Target, a bacterial STAS domain-containing protein: MPEFSVTTEIRDQPRVVIVRTVGYIDDHAGEKIKKVVQALMEKGEKNFLFSFGGSPVINSTGIACLLEVCEEIGFSLQGKVAFCCLSKAIAEVFRMMGITSVYQIYDQEESALPGFSR

Starting binder, a nanobody (VHH): QVQLVESGGGLVQAGASLRLSCAASGSFGSFGGAIMGWYRQAPGKQRELVAAILSSAFFTNYADSVKGRFTISRDRAKNMVYLQMNSLKPEDTAVYYCNFLDFSREGPEESWGQGTQVTVSS

In silico complex, binder last:
């Protein structure tokens, strides 16, 4: 089984951090995402696009970790959060928990970028 | 395996309140990270979500028909989930089911309670 990984890319015009994951998103993975995002928040980044194209599934503890950091971005920094490239399984979880009514969901990374423009 | 037992249903008049309880037992580690919720099914209708809760963040979701009247809550120490139902209407009449849902690498793991009848008379 491939080990969970997270990478980031900072885009300009609009300024956004693309957070890309590969592998199962459990509590361990959620904590890794949180640490990476928090480090970037400390450096002044406010806008985050979570790209889950390499992550077919998420568990309940992983989603709890993810939502905690997403609330921190929005509440503490007045930043923007969006998601893209969700598997059918993750999209169903997000719909059931009402996450889709809070955050914008896009099919792919490039379609999400204009959503971060003012 | 997680087992769920509902209680608290009954017959009440419109405008009354009821509190449903769901006791969970079994694999408590999974319970701590699981999504738990309440569904209901009226005669001749499909089972529908009423409310769901994620244990670690107070993240909740409600059906539009119950927003402002129903509240889901959880007591992790007692492995209990509650549904406070206020301002009950005849259209809330249904069998209410507790649901446990956990997603793992091997797919979803879902458990249901036996259901508890709620009947609201005019």

The site comprised the target's helical residues S60, T61, I63, A64, L67, E68, E71, A89, E92, V93, R95, M96 and M97, and its loop residues M1, Y24, V57, I58, N59 and G98. Numbering runs sequentially along each chain, not by an antibody scheme.

All structures and binding changes were computed; none was measured at the bench. Each design was compared with the parent, the best binder up to that point. The first parent was the starting nanobody, which could not be placed reliably on the target.

## Design 1: L54→A and R105→P

The binder's CDR2 leucine was trimmed to alanine, and a CDR3 arginine became a rigid proline. Neither original residue had an assignable contact. With both engineered in, the target was predicted to find the binder an essentially unchanged partner. Placement stayed uncertain, so two neutral replacements could not be told from two that cancelled. The parent was kept.

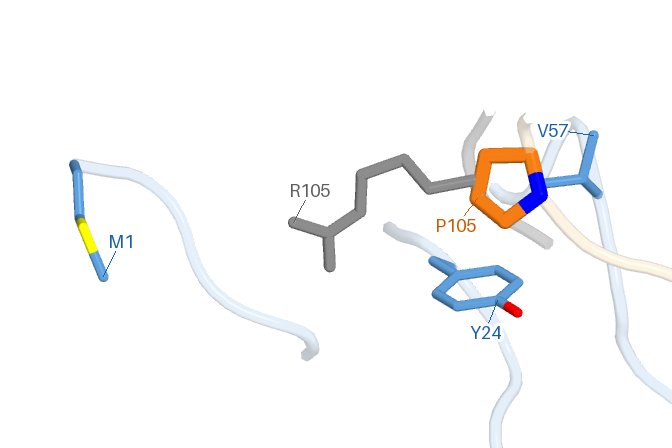
R105→P near target M1, Y24 and V57, with the old side chain gray, the new one orange and target residues blue. Dashes in these pictures mark polar contacts in a single prediction; the text counts only contacts that most of the models share.

## Design 2: L54→F

The same CDR2 leucine, its partners unknown, was enlarged to an aromatic ring. When phenylalanine was put in, predicted affinity roughly held. No dependable binding mode emerged, suggesting that added hydrophobic bulk here was not enough to anchor the binder. The replacement was dropped.

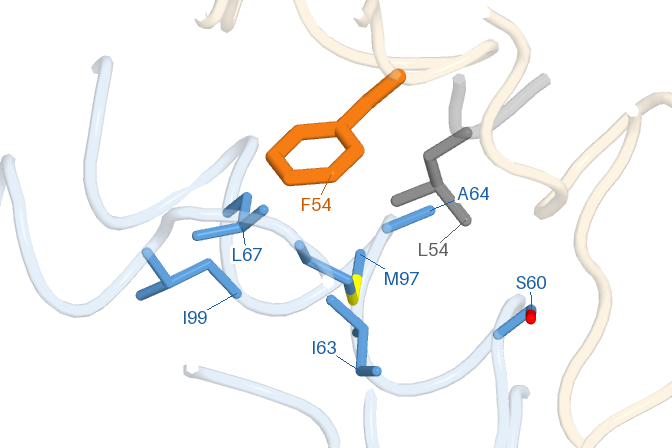
L54→F near target S60, I63, A64, L67 and M97.

## Design 3: I35→L and R105→D

A CDR1 isoleucine became its isomer, and the charge at CDR3 position 105 was reversed. Neither position had known target partners. The mutant was expected to bind about as avidly as the parent. Its orientation was also unresolved, giving no evidence of a charge preference, and the parent stayed.

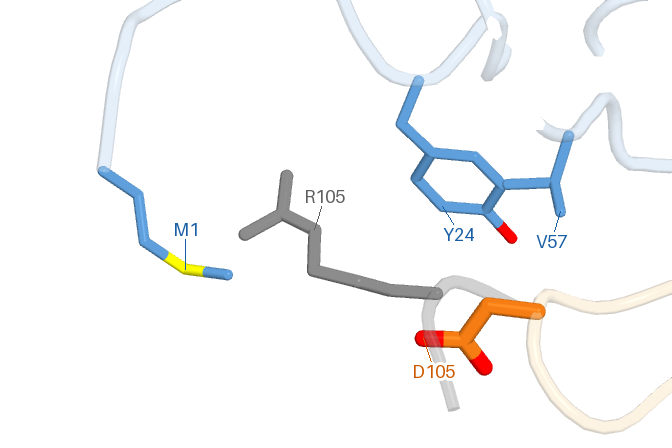
R105→D near target M1, Y24 and V57.

## Design 4: F59→Q and S104→R

The binder's CDR2 phenylalanine became a polar amide, and a CDR3 serine became a long cation. What the originals touched was undetermined. With these in place, the binder plausibly bound worse, according to the prediction. No trustworthy contacts were available to explain the decline, and both were discarded.

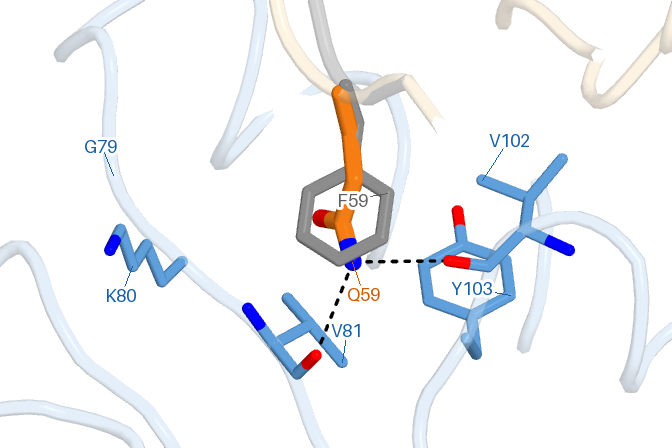
F59→Q near target G79, K80, V81, V102 and Y103, with the old binder laid onto the new pose.

## Design 5: A52→G and F103→I

CDR2 lost a methyl group, and a CDR3 ring became a β-branched side chain, both at positions without established contacts. Against the target, the pair made for a worse binder in the calculation. Each removed nonpolar surface, a possible cause, but the complex was too uncertain to confirm it. Neither was retained.

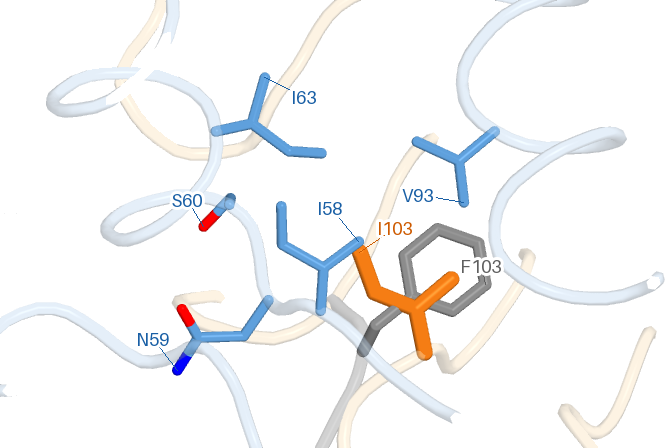
F103→I near target I58, N59, S60, I63 and V93.

## Design 6: G33→K and L54→P

Lysine replaced a CDR1 glycine, and proline replaced the CDR2 leucine. Neither original could be mapped to the target surface. Once these were engineered in, the target was predicted to find the binder a looser partner. The binding mode remained undefined. Both replacements restrict backbone geometry and may have disturbed their loops; the parent was kept.

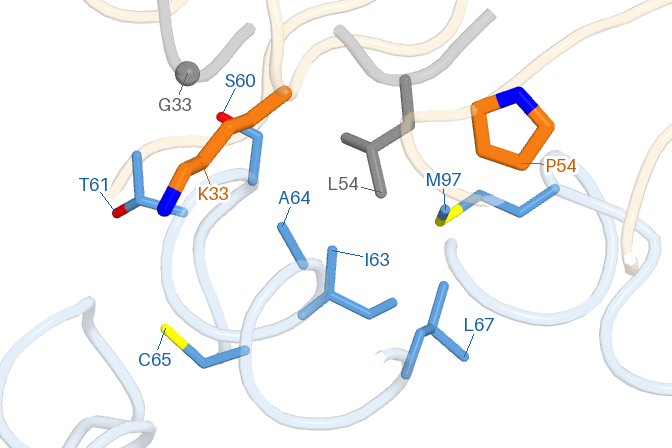
L54→P and G33→K near target S60, T61, I63, A64, L67 and M97.

## Design 7: I35→R and D102→P

A hydrophobic CDR1 residue became cationic, and a CDR3 aspartate became proline. Their earlier partners were unknown. When both were introduced, computed affinity fell. Without a credible placement, the effect of added charge could not be separated from that of a stiffer loop. The design was set aside.

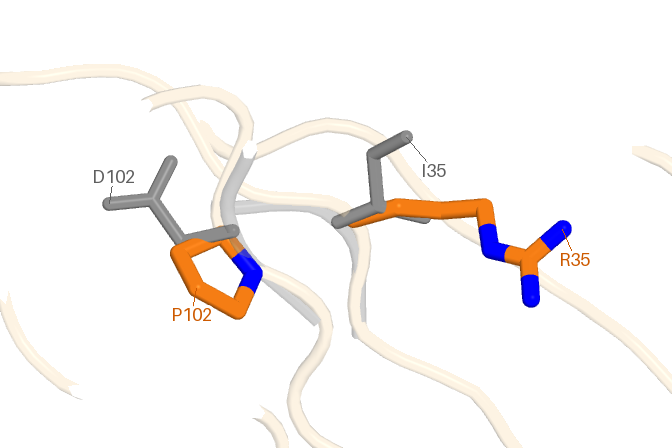
I35→R and D102→P, with the old binder laid onto the new pose and no target residue close enough to draw.

## Design 8: I35→N and N61→W

The CDR1 isoleucine became polar, while a CDR2 asparagine became a bulky indole. Neither had a defined interface role in the parent. This mutant was expected to bind less avidly. Its position on the target was doubtful, leaving the decline unexplained, and it was not carried forward.

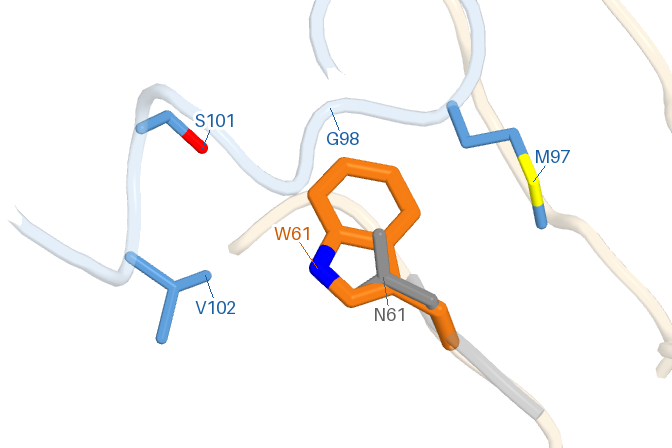
N61→W near target M97, G98, S101 and V102, with the old binder laid onto the new pose.

## Design 9: F59→D and F103→S

Phenylalanines in the binder's CDR2 and CDR3, both without assigned contacts, gave way to small polar residues. With these in place, the modelled binder plausibly bound worse. Losing both rings may have removed surface suitable for burial, although no reliable complex supported that inference. The parent stayed.

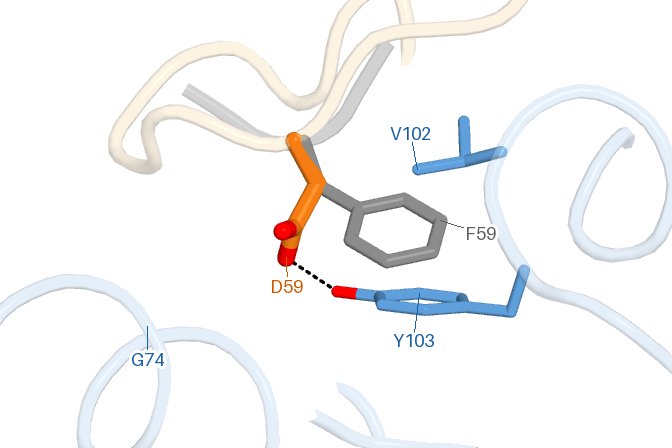
F59→D near target G74, V102 and Y103, with the old binder laid onto the new pose.

## Design 10: L54→I

The branch point of the CDR2 leucine, whose neighbours were undetermined, moved closer to the backbone. Against the target, this made for a practically unchanged binder in the prediction. The orientation was still ambiguous, so the result said little about shape preference. Leucine was retained.

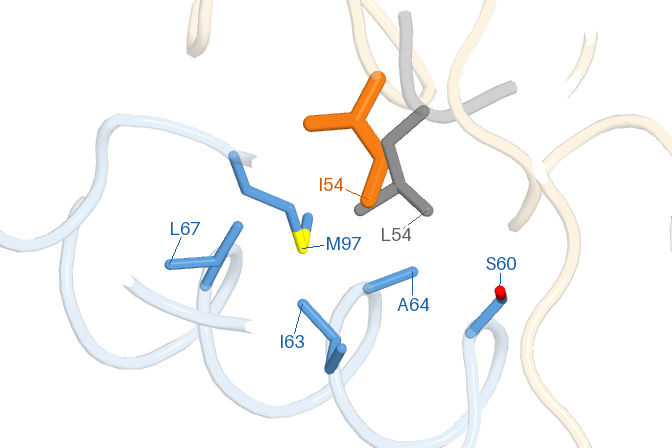
L54→I near target S60, I63, A64, L67 and M97.

## Design 11: A34→L and S104→Y

Small residues in CDR1 and CDR3, neither with identifiable partners, were enlarged. With both engineered in, the target was predicted to find the binder a looser partner. Crowding within the loops was conceivable, but no well-defined interface was available to show it. Both were rejected.

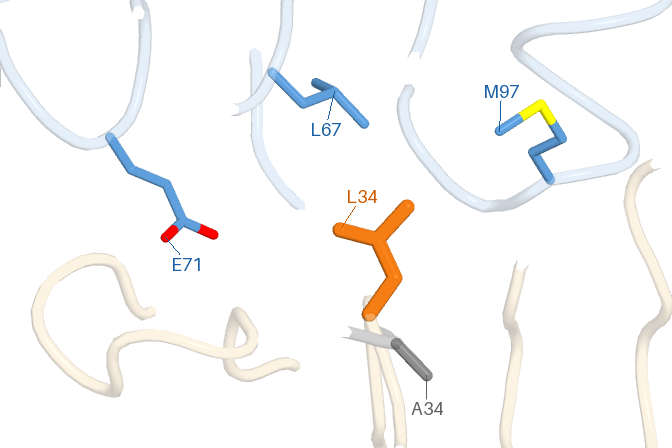
A34→L near target L67, E71 and M97, with the old binder laid onto the new pose.

## Design 12: R105→P

The CDR3 arginine, which had no assignable contact, was replaced by proline alone. When this was put in, predicted affinity rose sharply, and the design became the parent.

The binder now adopted a well-defined position, with P105 resting against target Y24. Proline stacks well on aromatic rings and limits loop motion, and both properties may have helped. Design 1 had contained the same proline without benefit, implying that L54→A had cancelled the gain. Consistent with this, binder L54 lay against target A64 in the new parent.

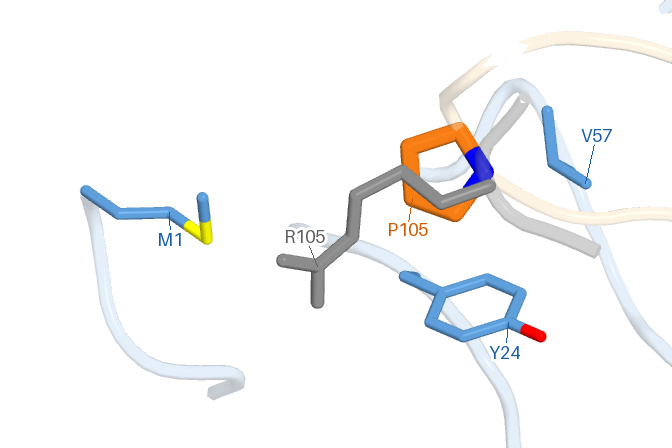
R105→P on its own, near target M1, Y24 and V57.

## Design 13: G33→V and D102→Y

Both replacements added bulk at binder positions facing target S60. The backbone of G33 in CDR1 had hydrogen-bonded to that serine, and D102 in CDR3 had bonded to both its backbone and side chain. The mutant was expected to bind far less avidly than the parent.

It could no longer be positioned reliably. Larger side chains probably crowded the close approach to S60, though neither replacement could be blamed individually. Both were discarded.

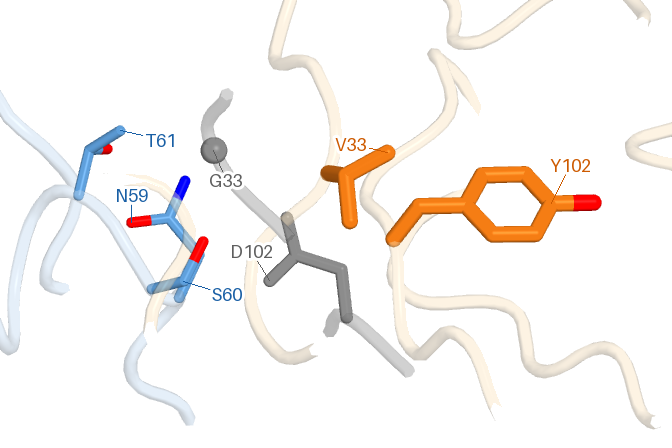
D102→Y and G33→V near target N59, S60 and T61, with the variant laid onto the earlier design's pose.

## Design 14: F59→S

Binder F59 in CDR2, which had lain across target L67 and E68, was shortened to serine. With this in place, the binder plausibly bound worse in the model.

The serine only grazed target L67 and M97. Binder G32 gained a backbone hydrogen bond to target S60, while binder D102 lost its bonds there. Serine was probably too short to cover L67, and the parent was kept.

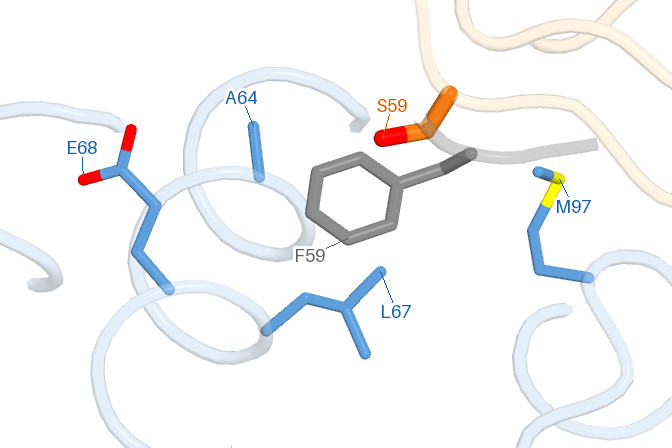
F59→S near target A64, L67, E68 and M97.

## Design 15: A52→L and F59→I

Two CDR2 positions became branched aliphatic residues. Binder A52 had brushed target M96 and M97, and F59 had covered target L67 and E68. Against the target, the pair made for a worse binder in the prediction.

L52 pressed against both methionines, and I59 retained L67 but not E68. Elsewhere, binder I35 lost contact with target M96, and binder L54 with target A64. The larger residue at 52 may have displaced neighbouring side chains, although the isoleucine could also have been responsible. Neither was kept.

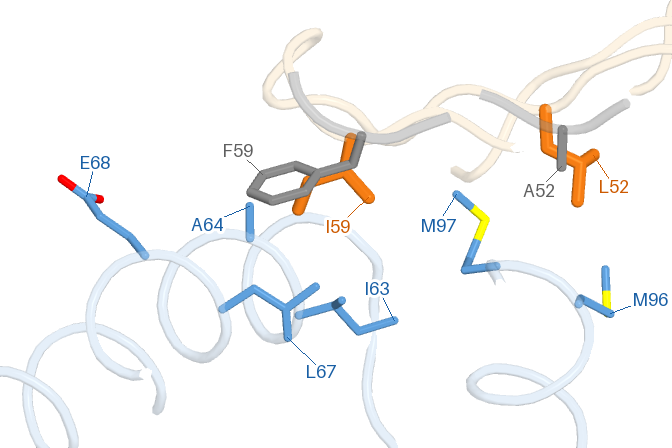
F59→I and A52→L near target I63, A64, L67, E68, M96 and M97.

## Design 16: F103→L and E110→R

In CDR3, a ring became a flexible aliphatic side chain and a charge was reversed. Binder F103 had contacted target V93 and hydrogen-bonded through its backbone to target Y24; E110 had no persistent partner. With both engineered in, the target was predicted to find the binder a much tighter partner, and this design became the parent.

L103 preserved those contacts and added target V57 and N59, while R110 formed a salt bridge with target E92. Binder G33 made a backbone-to-backbone hydrogen bond with target S60, the backbone of binder S55 also bonded to S60, and binder Y39 met target M96. Binder D102 lost its bonds to S60, so these were evidently dispensable. Better nonpolar fit and complementary charge could both have contributed, but neither replacement was tested alone.

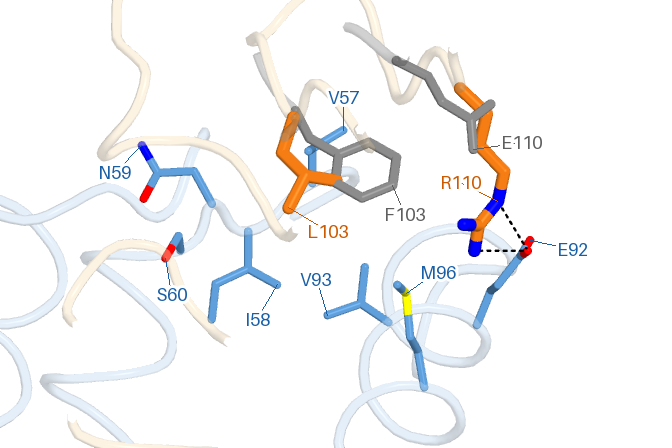
F103→L and E110→R near target V57, N59, E92, V93 and M96.

## Design 17: S55→G and F59→R

In CDR2, a serine lost its side chain and a ring became a long cation. Binder S55 had hydrogen-bonded to target S60 through its backbone, and F59 now lay against target A64 and L67. When both were put in, predicted affinity rose, and both were carried forward.

G55 kept the backbone bond, and binder G32 gained one to target S60. R59 still covered target L67 and formed a salt bridge with target E71. Arginine's aliphatic stem probably substituted for the ring while its tip reached the acid, a combination unavailable to glutamine, aspartate, serine or isoleucine. Glycine may also have eased the loop's fit, so the credit could not be divided.

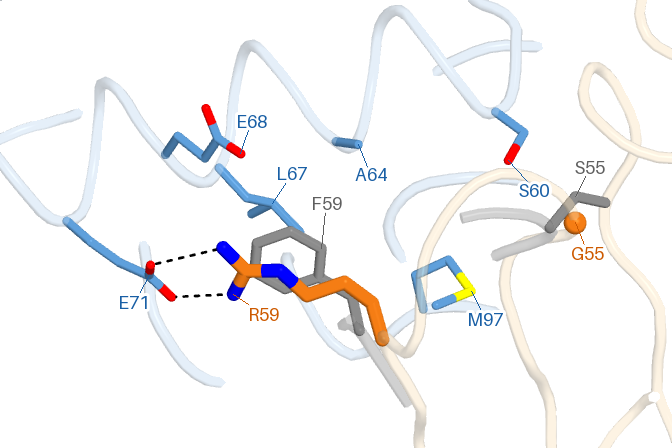
F59→R and S55→G near target S60, A64, L67, E68 and E71.

## The best design and the target's preferences

Design 17 was best overall, with a confidently modelled interface and far better predicted binding than the start. It carried S55→G, F59→R, F103→L, R105→P and E110→R.

Final binder: QVQLVESGGGLVQAGASLRLSCAASGSFGSFGGAIMGWYRQAPGKQRELVAAILGSAFRTNYADSVKGRFTISRDRAKNMVYLQMNSLKPEDTAVYYCNFLDLSPEGPERSWGQGTQVTVSS

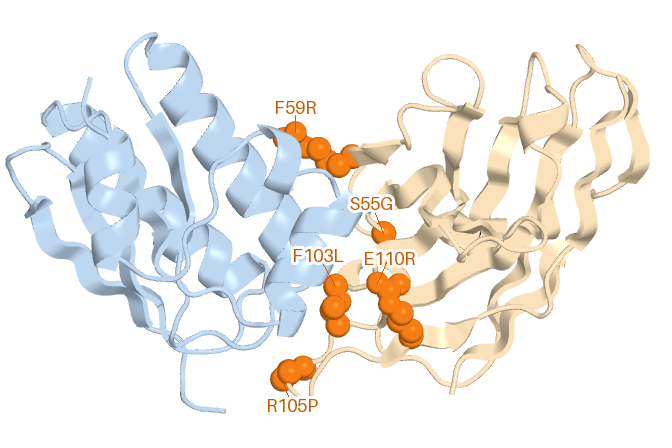
The final complex, with the target pale blue, the binder pale orange and side chains differing from the start as orange spheres.

The predictions favored a close backbone approach to target S60, which hydrogen-bonded with binder G32, G33, A34, G55 and S56. Small residues suited these positions; designs enlarging 33 or 34 fared worse, though always alongside another replacement.

The target's hydrophobic patch of I63, A64, V93, M96 and M97 was matched by aliphatic binder residues: I35, framework L49, A52 and L54. Binder N61 bordered it, bonding to the backbone of target M96. In CDR3, the predictions favored leucine at 103 against target V57, N59 and V93, and proline at 105 against target Y24, the only gain traced to a single replacement. Binder P108 rested on target A89. At the acidic margins, the preferred designs placed arginine at 59 and 110, opposite target E71 and E92.

The predictions argued against shortening binder positions 54 or 59 and, more tentatively, against enlarging 52, making 35 or 103 polar, or crowding target S60.